Scientist: An arginine on one of the target's helices meets an aspartate, a glutamate and a tyrosine from the starting antibody Fv. The target is a NIPSNAP domain-containing protein from Hyphomicrobiales, possibly just one domain of it.

Target: MAIFEMRTYTIRVGLLQDYLNLYHAEGHAIHCRFLGPSVAWFCSEVGELNQVIMIWRYDSHQDREERRERLYADPGWLAFIPKTRAFIERMENRIVKPAFFSPLQ

Starting Fv: VH: EVQLVESGPSLVKPSQTLSLTCSVTGDSITSGDSNWIRKFPGNKLEFMGYIDSSGGTFYKPSLKSRISITRDTSKNQYFLQLNSVTAEDTATYYCARVWVDEKKKPQPLGYWGQGTSVTVSS VL: DIQMTQTTSSLSASLGDGITISCRASQDIEFELNWYQQKPDGTVKLLIYYAKYLGSGVPSRFSGSGSGTDYSLTISNLEQEDIATYFCQQDILLPYTFGGGTKLEIK

Here is the predicted structure of the unmutated complex.
């Protein structure tokens, strides 16, 4: 049964655009190569500021584990990850299943 | 061969400033992050902060009001200053630096010094 | 801050045996888990990084595994030189944090 992972990163004040530029330039293609296309990417508009929200779809918890393991074996990904540490203040994730009426399945 | 050596006083009185030096050989301190870590009695480790290749710093929030990490690139040394010490600052202090493996995967605490024991006591 | 928990504070084992040391993070750390060996003389060495890769000069009898919040260090064919305290540490978020350590004794 498919699962969705909603990841929310709180970016340090003043660094949101710089983080997005870095991720887009150096991380996004690698990330998608291993996890497939993301479902969505959002930035906070109103409410809690400086957040990036991304959503990924997996066929199962095992599929998520296997794809992420392969991602963290990639030299390009491991060279990229340290560059993000100074940007990210908080990481949160939530794994959900679609409701039966959801347009995303 | 990369080597890190801590130096400084072994005894500091309460309310004074603890000042330590990390001397680095075999690599430039401008090539990556230079860290300070301490180990308390009871074997608990605490990351204190770093100075990066450009001279920017990060400090653990609980220490931010008392800590300063600086460097002298001409001597290839970096320094810890910890103000207003108490007995709770008694620890073994380590410097540690980034290691980059053969496949270009950097590790922030890949090289460690031998550690220097500091006691804060009257 | 991310809390790192090593529930076993000490272990005893015999030469030649294998042991496994566990580490749990308070949130998903996505393989950004390192293991360190601290010898009785106080010296510290990186053993494992990114959950599974060997540090410089580390023998292959050391291995790491895990994902998400749960990680393990395995030492096979224990030798006398393996007497040490073993710490896990996360580097996904600043400040970096360490587990409480697991002391290994050889009986």

How does the Fv sit?

Colleague: All the structures and binding outcomes here are computed, and none is measured. Numbering runs sequentially along each chain, and residues without a VH or VL label are the target's. That arginine, R85, pairs with VL E32 and VL D91. CDR-L1 lies against R7, R68 and Y72, CDR-L2 against L78, and CDR-L3 against I88 and M91. CDR-H3 reaches L78 and P82.

Scientist: What comes of VL F31->Y in CDR-L1 with VL Y53->F in CDR-L2?

Colleague: That design is a better predicted binder and becomes the incumbent. VL Y31 keeps E69 and Y72 but leaves R68. VL F53, without the hydroxyl, packs against L78, which the tyrosine only grazed. A greasier ring may suit that leucine, though either mutation could be responsible.

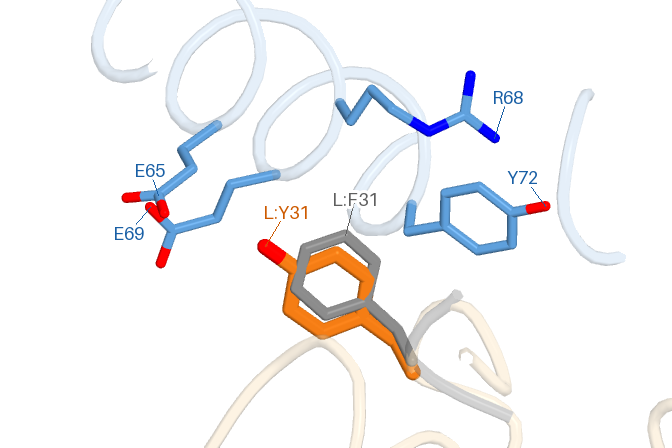
VL F31->Y near E65, R68, E69 and Y72, with the old side chain gray, the new one orange and the target blue. Throughout, dashed lines are the polar contacts of just the one model drawn; the discussion ignores those that don't recur across predictions.

Scientist: And VL Y50->G in CDR-L2, with VL I92->T and VL L93->Y in CDR-L3?

Colleague: It is expected to be a far weaker binder, with no reliable pose. In the incumbent, VL Y50 packs against L78 and hydrogen-bonds to its backbone, while VL I92 and VL L93 cover M91. Disturbing both hydrophobic patches may be too much.

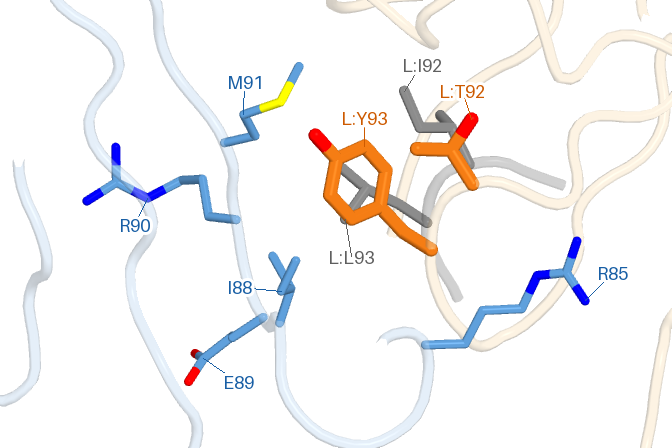
VL L93->Y and VL I92->T beside R85, I88, R90 and M91.

Scientist: What about VH Y50->F in CDR-H2 with VL I92->W?

Colleague: A far poorer predicted binder, whose placement is uncertain. VH Y50 only brushes A86, so I suspect the tryptophan, which may be too bulky for the isoleucine's place against M91.

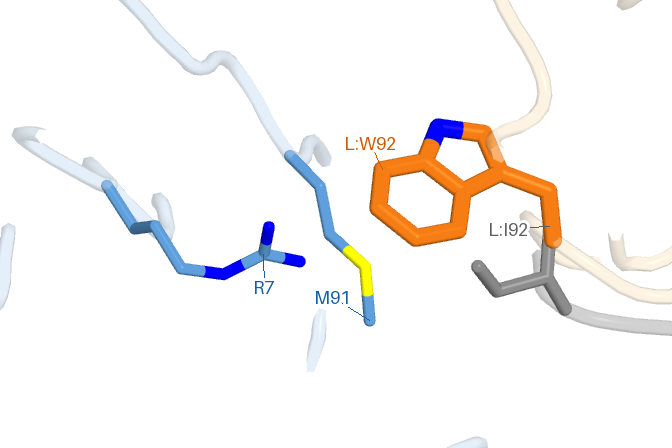
VL I92->W beside R7 and M91.

Scientist: Suppose it's VL I92->V, with VH I29->V in CDR-H1?

Colleague: Predicted binding is about the same, so the incumbent stays. Valine still rests on M91, suggesting that a smaller branched hydrophobe suffices. VH position 29 has no steady target contact either way.

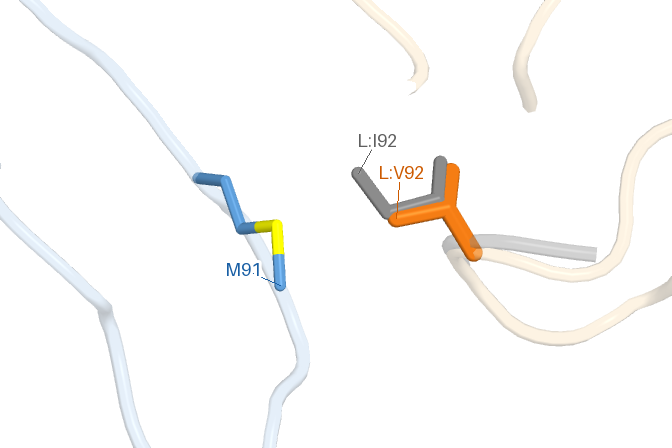
VL I92->V beside M91.

Scientist: How do VH Y50->K, VH K104->S in CDR-H3 and VL Y50->T fare?

Colleague: Together they give a poorer predicted binder. The VH positions lose only glancing contacts. VL T50 hardly reaches L78, so the tyrosine's lost packing and backbone hydrogen bond are the likelier cost.

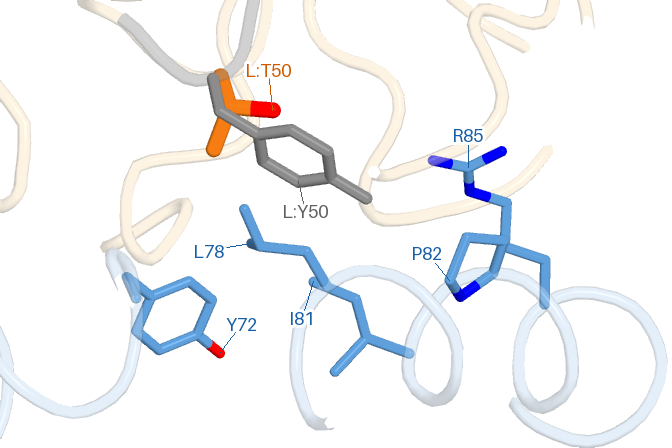
VL Y50->T near Y72, L78 and R85.

Scientist: What happens with VL E30->Y in CDR-L1 and VL L93->I?

Colleague: The Fv is expected to be a much weaker binder, and no dependable pose emerges. VL E30 forms salt bridges with R7 and R68, which a neutral ring cannot replace. Isoleucine's different branching might also fit I88 and M91 less well.

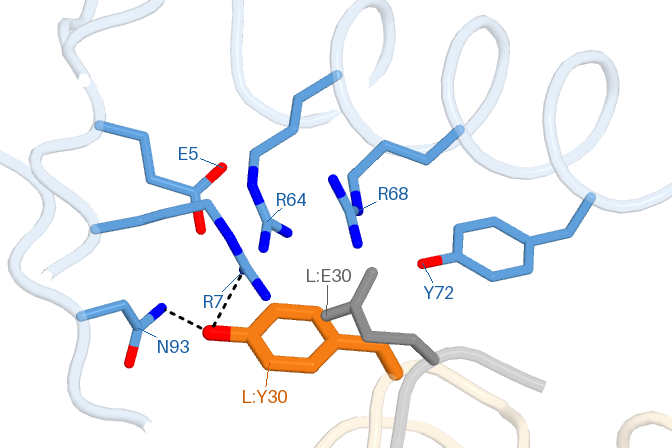
VL E30->Y among R7, R64, R68 and Y72.

Scientist: And VL Y50->I with VL L94->V in CDR-L3?

Colleague: This one is a poorer predicted binder. Isoleucine still packs against L78 but cannot hydrogen-bond to its backbone, and VL F53 loses L78. The shorter VL V94 scarcely touches R85, where leucine packed.

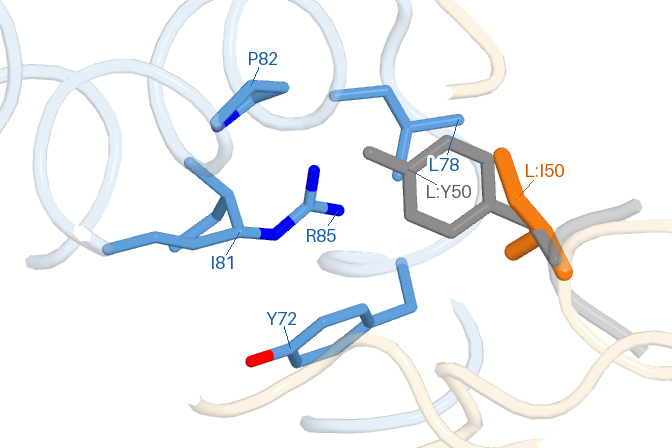
VL Y50->I near Y72, L78 and R85.

Scientist: What of VH P106->A in CDR-H3, with VL Y31->F and VL E32->Q in CDR-L1?

Colleague: We get a better predicted binder, and all three pass into the new incumbent. VH A106 keeps P82, and the restored VL F31 keeps E69 and Y72. VL Q32 gives up the salt bridge to R85, which seems dispensable with VL D91 still paired there. The contacts don't explain the gain.

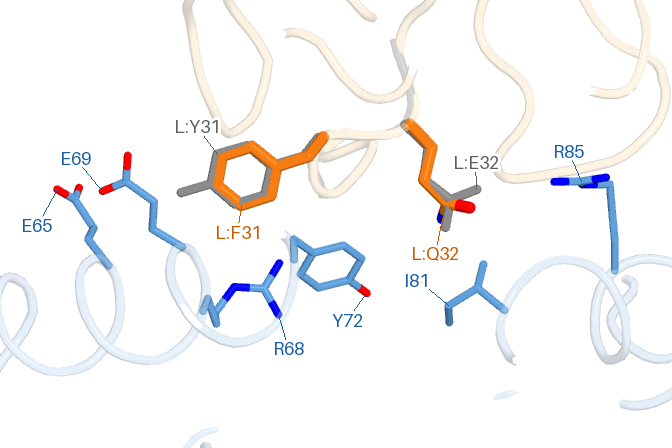
VL Y31->F and VL E32->Q near E69, Y72, I81 and R85.

Scientist: How about VL Y50->A, with VL D91->S and VL L93->G in CDR-L3?

Colleague: Expect a far weaker binder. Serine keeps the backbone hydrogen bond to R85 but loses the salt bridge and packing. Glycine leaves I88 and M91, and alanine touches L78 without hydrogen bonding. A new salt bridge from VL K52 to E69 apparently cannot compensate.

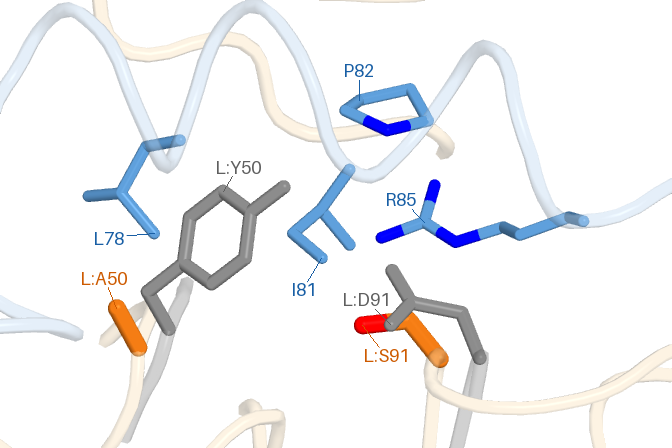
VL Y50->A and VL D91->S near L78, I81, P82 and R85.

Scientist: Then VH Y50->P, VL Y50->Q and VL I92->S?

Colleague: That makes a poorer predicted binder. Glutamine reaches L78 but misses its backbone, and the small, polar serine nearly lets go of M91. VL L94 and VL Y96 also lose packing and a hydrogen bond, respectively, at R85. Proline might disturb VH as well.

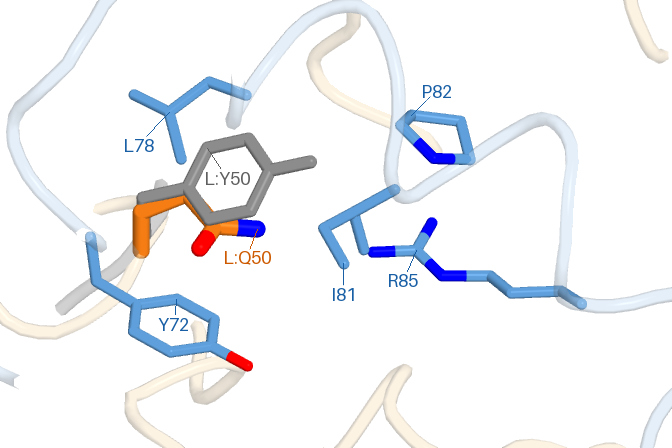
VL Y50->Q near Y72, L78 and R85.

Scientist: Where do VH K104->V and VL E30->W leave us?

Colleague: With a far poorer predicted binder. Valine gains packing against L78, and tryptophan lies against R7, R68 and Y72, but the glutamate's salt bridges and its hydrogen bond to Y72 disappear. As with tyrosine here, bulk seems no substitute for negative charge.

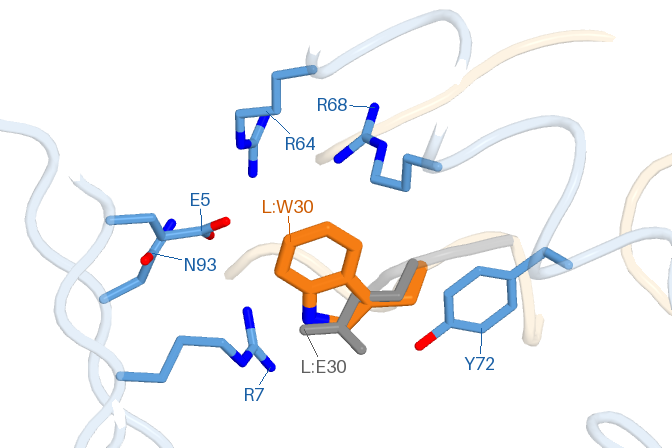
VL E30->W among R7, R64, R68 and Y72.

Scientist: What do VL D91->I and VL L93->M do?

Colleague: The pair is expected to make a weaker binder. Isoleucine preserves the packing and backbone hydrogen bond at R85, but has no charge to pair with it. Methionine stays on M91 while trading I88 for R90. Either change could matter.

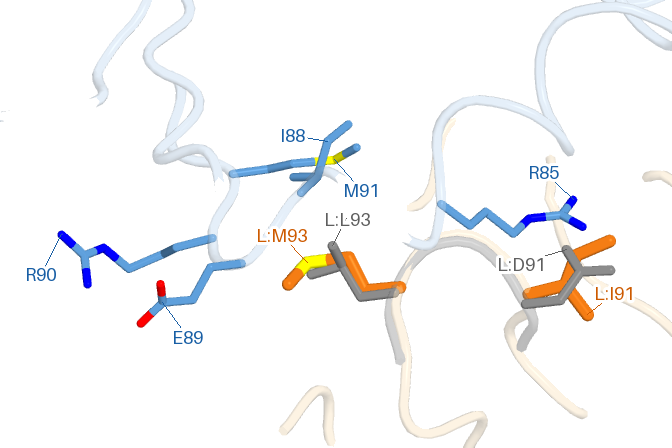
VL L93->M and VL D91->I beside R85, I88, R90 and M91.

Scientist: And VL Q27->R in CDR-L1 with VL Y50->R?

Colleague: The result is a much poorer predicted binder, even though VL R27 gains packing and a hydrogen bond to the M91 backbone. VL R50 still meets L78, but loses the hydrogen bond there and brings positive charge close to R85. Repulsion plausibly adds to the cost of losing tyrosine.

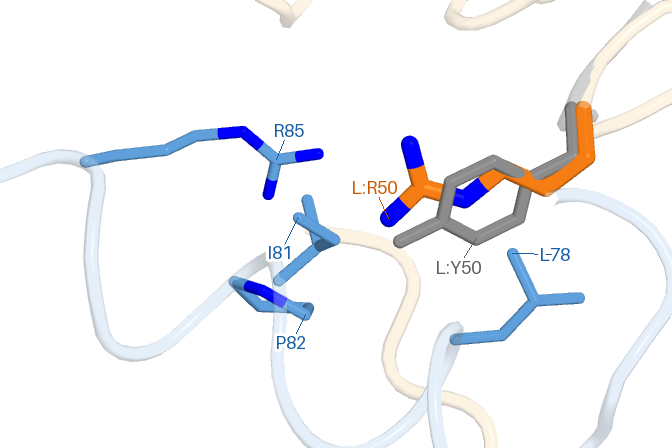
VL Y50->R near L78, I81, P82 and R85.

Scientist: What about VH F58->Y in CDR-H2, with VL D91->W and VL L94->G?

Colleague: It is expected to be a weaker binder. VH Y58 gains packing against R12, but glycine abandons R85. Tryptophan, like isoleucine earlier, keeps the packing and backbone bond at R85 without the salt bridge, again suggesting that the charge matters.

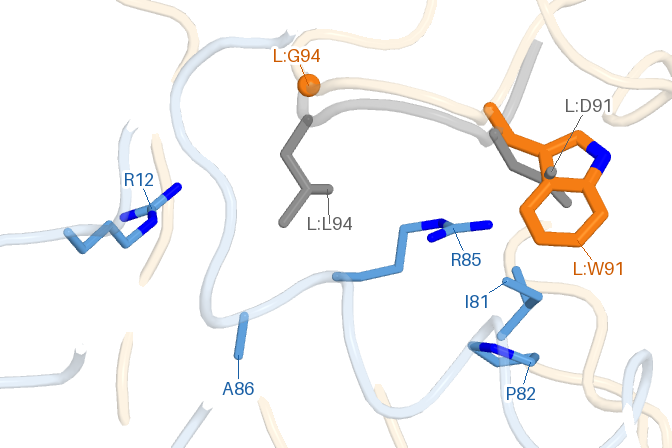
VL D91->W and VL L94->G near R12, P82, R85 and A86.

Scientist: How does VL F31->S go with VL Y96->M in CDR-L3?

Colleague: A poorer predicted binder comes out, and the pose shifts. VL F31 lay against E69 and Y72, and VL Y96 packed against and hydrogen-bonded to R85. Neither replacement holds a steady contact, so these rings may help seat the Fv.

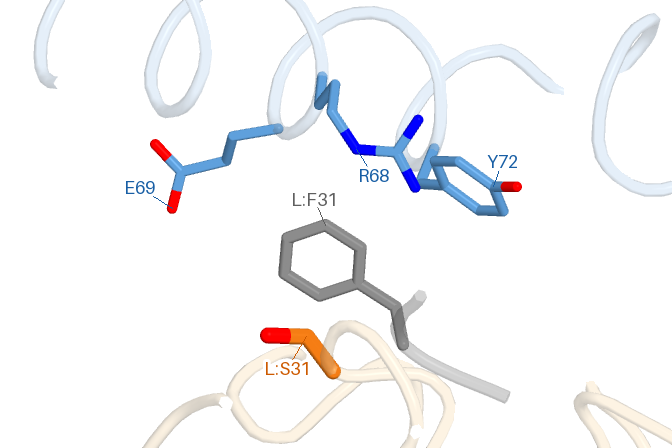
VL F31->S beside R68, E69 and Y72.

Scientist: And VH S54->D in CDR-H2 with VH K104->R?

Colleague: This design is expected to be a stronger binder and takes over as incumbent. VH D54 has no steady target contact, and VH R104 only skims P75 and L78, where lysine skimmed A79. Nearby, VH K105 moves from L78 to A79, VH A106 gains L78 and VH Q107 gains P82. That repacking may help, although VH K103 leaves P75 and VL Y50 loses its hydrogen bond to L78.

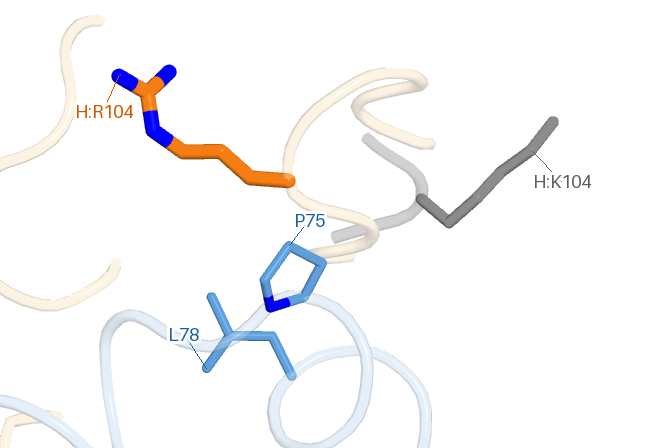
VH K104->R near P75 and L78, with the old binder laid onto the new pose.

Scientist: Which design is best overall?

Colleague: That one, a far better predicted binder than the start, with a confidently modelled interface. It carries VH S54->D, VH K104->R, VH P106->A, VL E32->Q and VL Y53->F.

Final Fv: VH: EVQLVESGPSLVKPSQTLSLTCSVTGDSITSGDSNWIRKFPGNKLEFMGYIDSDGGTFYKPSLKSRISITRDTSKNQYFLQLNSVTAEDTATYYCARVWVDEKRKAQPLGYWGQGTSVTVSS VL: DIQMTQTTSSLSASLGDGITISCRASQDIEFQLNWYQQKPDGTVKLLIYYAKFLGSGVPSRFSGSGSGTDYSLTISNLEQEDIATYFCQQDILLPYTFGGGTKLEIK

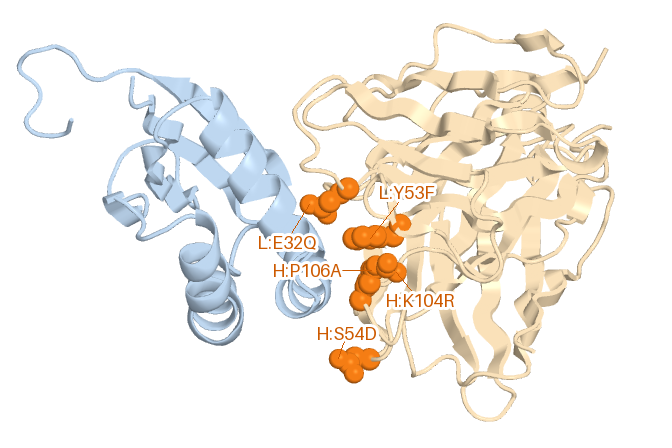
The whole final complex, with the target pale blue, the binder pale orange and side chains that differ from the start as orange spheres.

Scientist: So what does this target want from a binder?

Colleague: The predictions favor acids facing its arginines: VL E30 for R7 and R68, and VL D91 for R85, with neutral glutamine acceptable at VL position 32. They favor aromatic rings at VL position 31, against E69 and Y72, and at VL position 50, where every design replacing tyrosine is a poorer predicted binder. VL Y96 also looks worth keeping.

Around I88, M91 and R85, they favor moderate hydrophobes: isoleucine or valine at VL position 92, and leucine at VL positions 93 and 94. CDR-H3 adds packing from P75 to P82. Since mutations always come in groups, each preference is an inference, but the predictions argue against neutralizing VL E30 or VL D91, putting arginine at VL position 50, or giving VL position 92 a bulky or polar side chain.